The target was tetraacyldisaccharide 4'-kinase from Piroplasmida.

Target sequence: MSNVGVNFGRFIRIRSLSDPSIQLLHFKRTLGFLRAAKSGGAHMLVLGTKHQKSLNYQQLLSQKFDNPTKVTPEIITNAPLNYDVILCFDPIRYAKLLYNINLPCVAISKVEDFYHHRDIPDAFDYLLPLTEDFLDISI

Starting nanobody, numbered sequentially along the chain: QVQLVESGGGLVQPGGSLRLSCAASRSNIALYDVGWYRQAPGKERESVASHTVDGIIDYADSVKGRFTISRDNAKNTVYLQMNSLKPEDTAVYYCTTPLPRGGRLSWGQGTQVTVSS

Predicted starting complex, target first:
Amino acid sequence: MSNVGVNFGRFIRIRSLSDPSIQLLHFKRTLGFLRAAKSGGAHMLVLGTKHQKSLNYQQLLSQKFDNPTKVTPEIITNAPLNYDVILCFDPIRYAKLLYNINLPCVAISKVEDFYHHRDIPDAFDYLLPLTEDFLDISI
Amino acid sequence: QVQLVESGGGLVQPGGSLRLSCAASRSNIALYDVGWYRQAPGKERESVASHTVDGIIDYADSVKGRFTISRDNAKNTVYLQMNSLKPEDTAVYYCTTPLPRGGRLSWGQGTQVTVSS
């Protein structure tokens, strides 16, 4: 572990997501961030609908969020002016657009997507890898 | 984009105390990891303390036990309480909001701390 807490996030990012212990570290850190964002009343921009479930999915969201059905490049480019956090359920689709956006960005996807698409970890600050054990999340 | 302004520096005798403040605006500081860095004359910037969004706190060995980082989210402010100050703590102190993917969203302009007899 790093002697500086901000380096812990970098430490786990350079390790393989095929390792279940690393998957759990990402999972726990990302849930911690989302709990802080939710309790802090963050205004979330939600991108994509993949892997969304009814009540379990909504436990990840703050009360103030937008989940547009039509996502334009302008919505993403302007996100730092309008939102506090981007929550992305389709990181394969959006990674190229998000890697330069100056907001905390969360990727929620099957663990295989992170492993097979190396550009995703570079575009997102927090990774929530879903396995069969984690698909029914309560926070 | 989050903006940061440090304050609370000054001249203090060895053994004294100061509390530095870092006021955030344009965004909620609760959403960011925060860190305090310092730069003494002729030296490189060094990390002093950090506080992640999910509550992990860490200190440089040279300040552990003497400095305390904290947040007041209601005031959108981060603090560095500095006790038992030594002349080697003399530096400009900066707060910053690093991102996990790398880089930093913002730096403050710094506040001078001078520890001298």

All structures here are computer models, and the binding outcomes are predictions drawn from them, not measurements.

Introducing L31I/P100V into the binder increased its predicted affinity. In CDR1, Ile31 kept leucine's contacts with target Ala37, Ala42 and Asp84 and added Gly40. In CDR3, Pro100 had rested on target Asp125 and Tyr126, whereas Val100 packed against Phe8, Ile12 and Asp125 and hydrogen-bonded to Asp125 through its backbone. Valine offers a backbone NH that proline lacks, which may have helped, though neither mutation was tested alone. This variant became the working design.

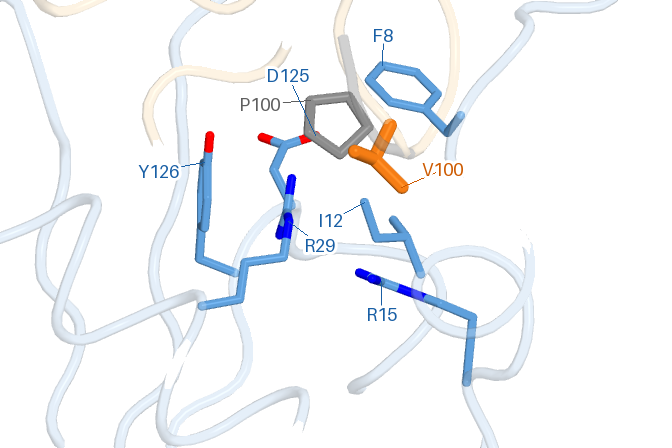
P100V near target Phe8, Ile12, Asp125 and Tyr126, with the old side chain gray, the new one orange and target residues blue. Dashes in these pictures mark polar contacts in a single prediction; the discussion ignores those that don't recur across predictions.

When S27G/L99F was applied, predicted binding went down. Ser27 in CDR1 had only grazed target Asp84, and glycine made no lasting contact. In CDR3, Leu99 had lain across target Asn102, Leu103, Pro104 and Asp125, but Phe99 held only the first two, and the binder shifted. A rigid ring may have fitted this surface less well than leucine. Neither mutation was kept.

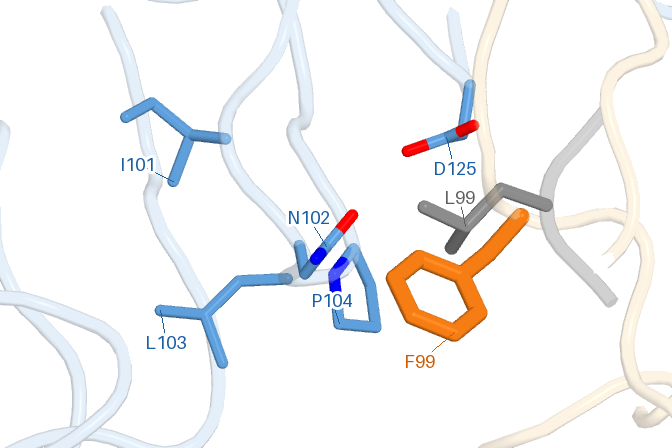
L99F beside target Asn102, Leu103, Pro104 and Asp125.

The I31T/T52I variant appeared in the models to bind far less strongly than the working design. Ile31 had covered target Ala37, Gly40, Ala42 and Asp84, and Thr52 in CDR2 had touched Phe8. No reliable arrangement emerged for the new complex, so its contacts could not be read. Polar threonine may have suited the alanine-rich patch poorly, or isoleucine may have crowded Phe8. The variant was dropped.

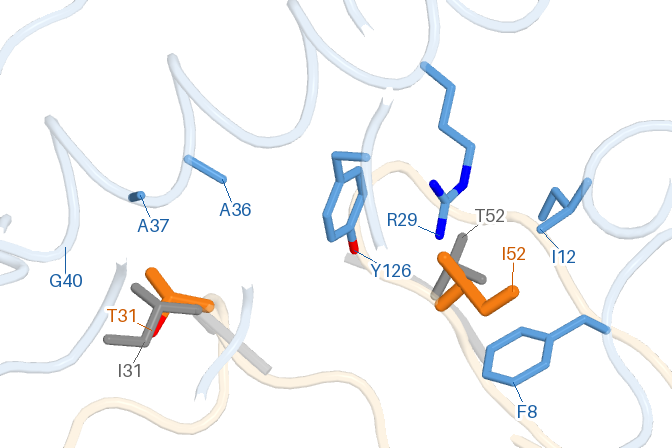
I31T/T52I laid onto the working design's pose, near target Phe8, Ala36, Ala37 and Gly40.

N28L/G102L improved predicted affinity. In CDR1, Asn28 had brushed target Gly40, while Leu28 settled against Gly40 and Ala42. In CDR3, Gly102 had made no stable contact, while Leu102 reached target Asn100 and Asn102. The binder moved, bringing its Ile31 onto target Phe33 and Ala36 and breaking the salt bridge from its Asp33 to target Arg29. The added nonpolar packing plausibly outweighed that loss. Both leucines joined the working design.

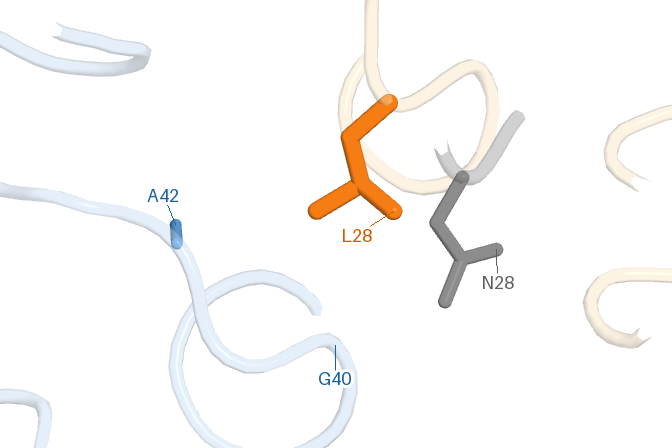
N28L beside target Gly40 and Ala42.

The binder bearing D58N was predicted to engage the target about as tightly as the working design. Asp58 in CDR2 had packed against target Val4, and the similarly sized but neutral asparagine only skimmed Val4 and Gly5. Binder Ile56 also lost target Phe8. The charge at position 58 seemed to matter little, and the working design stayed unchanged.

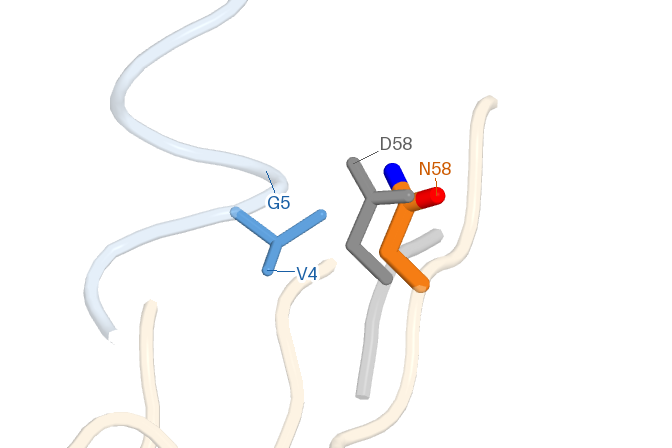
D58N beside target Val4 and Gly5.

For D33E/V53S, predicted affinity fell sharply. Asp33 in CDR1 had been in marginal contact with target Arg29 and Tyr126, and Val53 in CDR2 had packed on target Phe33. The modelling could not place this variant with confidence. Serine would offer that aromatic ring little nonpolar surface, but the longer glutamate could also have been responsible. Both mutations were discarded.

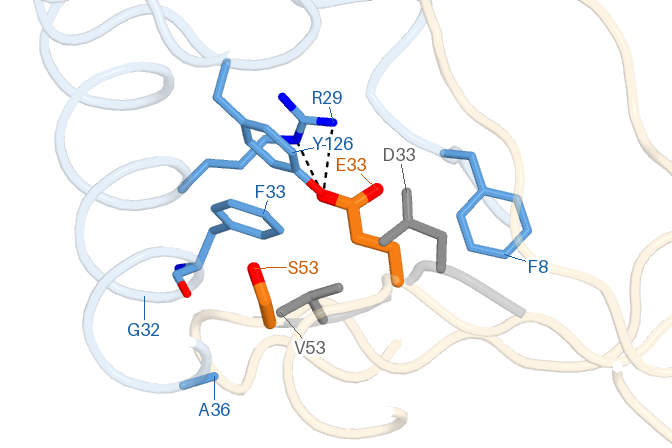
D33E/V53S near target Arg29, Phe33 and Tyr126.

Introducing V53N/I56W decreased predicted affinity. Asn53 exchanged valine's packing on target Phe33 for a hydrogen bond to Tyr126. Also in CDR2, Trp56 touched target Phe8 as isoleucine had, its bulk gaining no new partner. Both polar replacements for Val53 had now appeared in weaker variants, suggesting that Phe33 preferred a hydrophobic neighbor, although neither was isolated. The working design was retained.

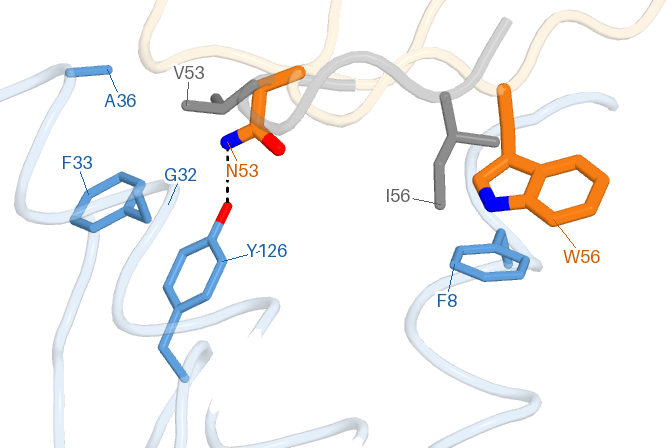
V53N/I56W near target Phe8, Phe33 and Tyr126.

With D58N/L99F applied, modelled binding went down. Asn58 lost aspartate's contact with target Val4. Phe99 kept leucine's contacts with target Leu103, Pro104 and Asp125 and added Asn102, but binder Ile56 left target Phe8 and binder Arg101 stopped packing on target Tyr99. Since D58N alone had made little difference, phenylalanine was the likelier cause, perhaps by disturbing the loop around it. The pair was set aside.

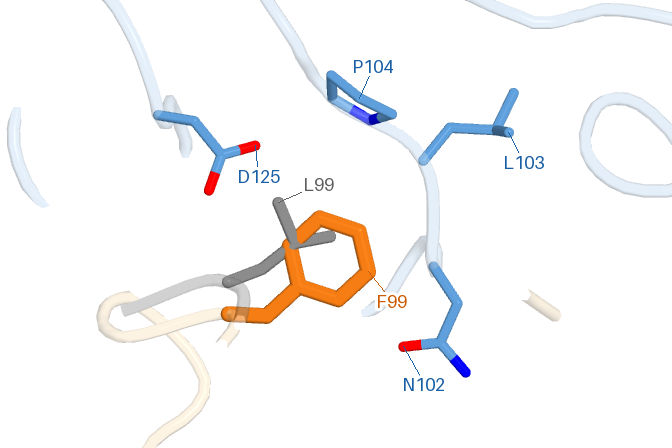
L99F against target Asn102, Leu103, Pro104 and Asp125.

The R26Y/R101Y variant seemed, by prediction, to bind much less strongly and yielded no trustworthy pose. Arg26 in CDR1 had made no persistent contact. Arg101 in CDR3, however, had hydrogen-bonded to the backbone of target Leu98, Tyr99, Ile101 and Leu103, formed a salt bridge with Asp125, and packed on Tyr99 and the stretch from Asp122 to Asp125. Tyrosine has neither arginine's charge nor its several hydrogen-bond donors, so losing this network probably drove the result. Both arginines stayed.

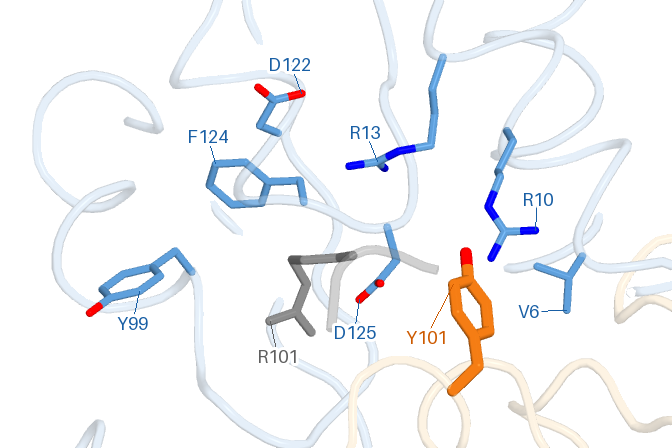
R101Y laid onto the working design's pose, near target Tyr99, Asp122, Phe124 and Asp125.

D58Y/L102Y weakened predicted affinity. Tyr58 added target Gly5 to aspartate's contact with Val4. Tyr102 hydrogen-bonded to the backbone of target Asn100 but gave up leucine's packing on Asn100 and Asn102. Across the interface, binder Leu28 and Ile31 lost target Gly40 and Ala36, respectively. The new hydrogen bond may have been poor compensation for the lost packing, and the variant was not adopted.

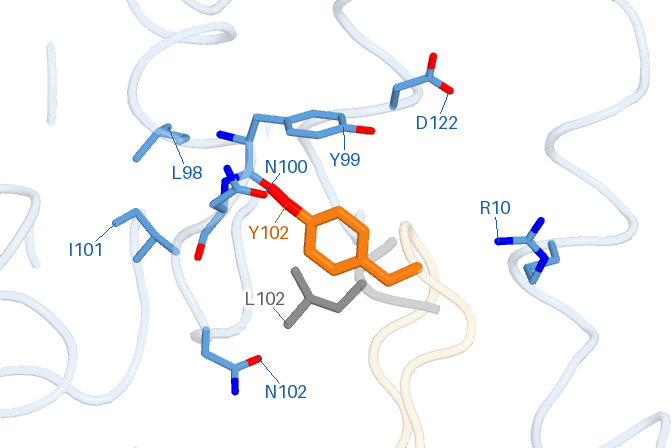
L102Y near target Tyr99, Asn100 and Asn102.

The binder bearing I31Y/I56S was predicted to engage the target far less tightly than the working design. Ile31 had nestled against target Phe33, Ala36, Ala37 and Asp84, and Ile56 against Phe8. With no dependable model of the complex, the cause remained uncertain: tyrosine may have been too large for the first site, or serine too small and polar for the second. Both isoleucines were retained.

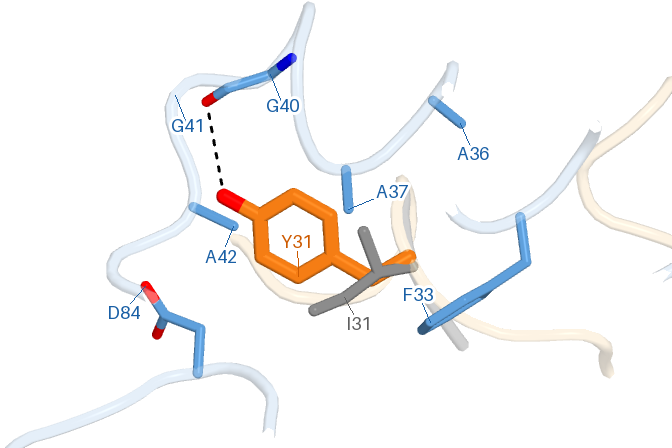
I31Y near target Phe33, Ala36, Ala37 and Asp84.

For D58N/L102S, computed affinity dropped steeply. Asn58 left target Val4 and only grazed Gly5. Ser102 lost leucine's packing on target Asn100 and Asn102 and merely brushed Arg10. Given the neutral result for D58N alone, serine probably carried most of the penalty. Like tyrosine, it failed to reproduce leucine's packing, pointing to a preference for a medium-sized aliphatic side chain. The working design stood.

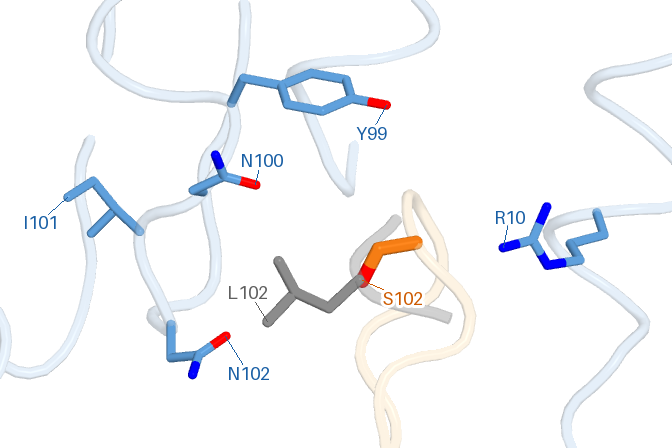
L102S near target Arg10, Asn100 and Asn102.

Introducing P98F increased predicted affinity. Pro98 in CDR3 had packed on target Val6, yet Phe98 had no consistent target contact, so its own contacts did not explain the gain. Elsewhere, binder Val100 gained target Gly9 and Arg13, and binder Ile31 traded target Ala36 for Pro104. Phenylalanine may have acted indirectly by reshaping or supporting the loop. This variant became the working design.

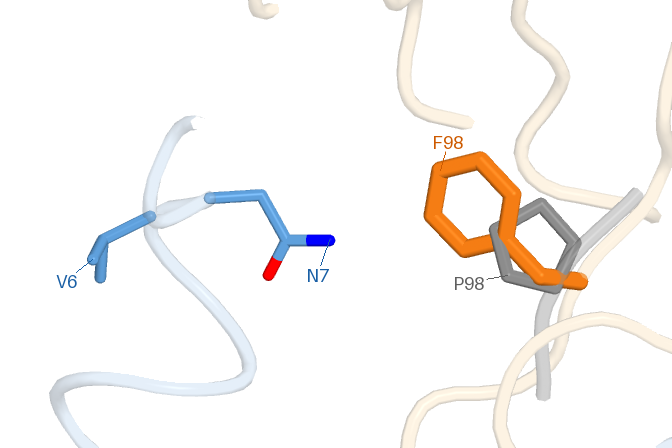
P98F near target Val6 and Asn7.

When F98H/L99K was applied, predicted binding went far down. Unlike phenylalanine, His98 reached the target, at Phe8. Lys99 hydrogen-bonded to the backbone of target Ile101 and touched Asn102, but abandoned leucine's contacts with Leu103, Pro104 and Asp125. Leaving that partly hydrophobic surface was a plausible cost, though histidine may have contributed. Neither mutation was carried forward.

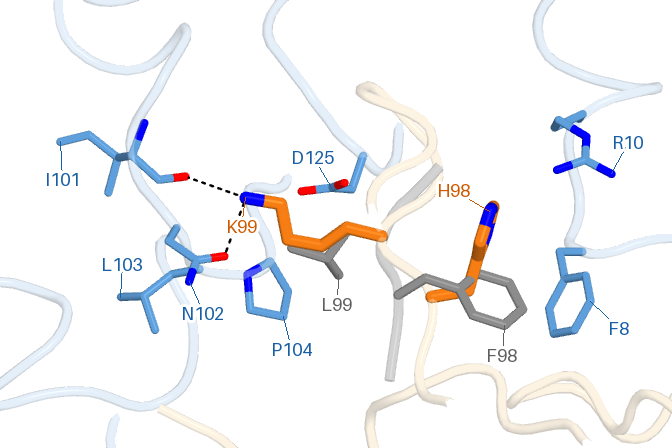
F98H/L99K near target Phe8, Ile101, Asn102, Leu103 and Pro104.

The L99F variant appeared in the models to bind far less strongly than the working design. Phe99 kept target Leu103 and Pro104 but swapped Asp125 for Asn102. Binder Arg101 lost its packing on target Tyr99 and Cys105, and binder Ile31 lost Pro104. Here the penalty belonged to phenylalanine alone, in line with both weaker variants that had contained it. The ring probably sat less well among its neighbors than leucine, which was kept.

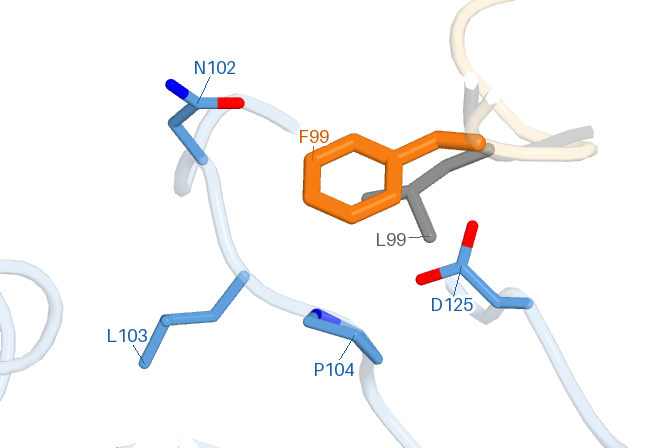
L99F near target Asn102, Leu103, Pro104 and Asp125.

I31L/F98Y weakened predicted affinity. Leu31 preserved isoleucine's contacts with target Phe33, Ala37 and Asp84 but missed Pro104. Tyr98 touched target Val6, which phenylalanine had not, while binder Arg101 lost target Cys105. Either the altered branching at position 31 or the added hydroxyl at 98 could have been responsible. The variant was not kept.

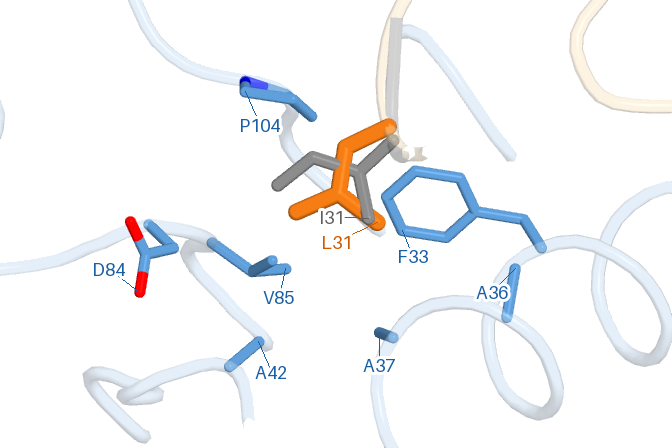
I31L near target Phe33, Ala37, Asp84 and Pro104.

The best design overall carried N28L/L31I/P98F/P100V/G102L. It was predicted to bind far better than the starting nanobody, with a confidently modelled interface.

Final sequence: QVQLVESGGGLVQPGGSLRLSCAASRSLIAIYDVGWYRQAPGKERESVASHTVDGIIDYADSVKGRFTISRDNAKNTVYLQMNSLKPEDTAVYYCTTFLVRLGRLSWGQGTQVTVSS

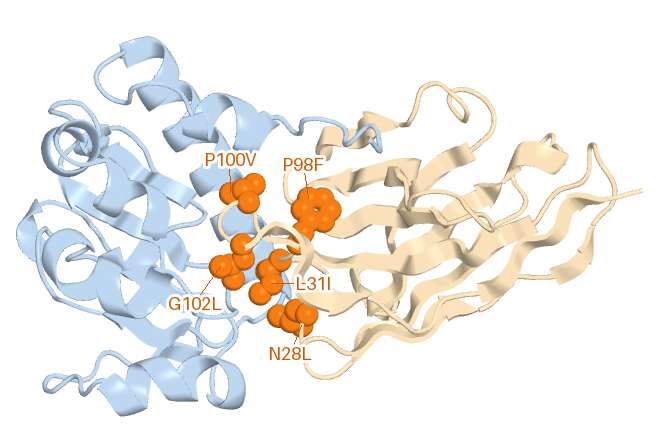
The final complex, with the target pale blue, the binder pale orange and side chains that differ from the start shown as orange spheres.

Against this target, the predictions favored a polar anchor flanked by compact hydrophobic side chains. The anchor was binder Arg101, pairing with target Asp125 and hydrogen-bonding to the backbone of Leu98, Tyr99, Ile101, Leu103 and Ala123. Beside it, they favored leucine at binder position 99, against target Leu103, Pro104 and Asp125, and valine at 100, against Gly9, Arg13 and Asp125. Phe98 and Leu102 were also preferred in the binder, although neither was among the final model's contacts.

Outside CDR3, the favored residues were Leu28 on target Gly40 and Ala42, Ile31 on Phe33, Ala37, Asp84 and Pro104, Val53 on Phe33, and Ile56 on Phe8. Binder Tyr32 and Asp54, never varied, rested on target Pro104 and Arg29, respectively, and position 58 tolerated asparagine.

The predictions argued most directly against phenylalanine at binder position 99. On evidence from paired mutations, they also disfavored replacing Arg101 or putting polar or bulky aromatic residues at 31, 53, 56, 99 or 102. A new hydrogen bond gained at the expense of existing packing repeatedly accompanied weaker predicted binding.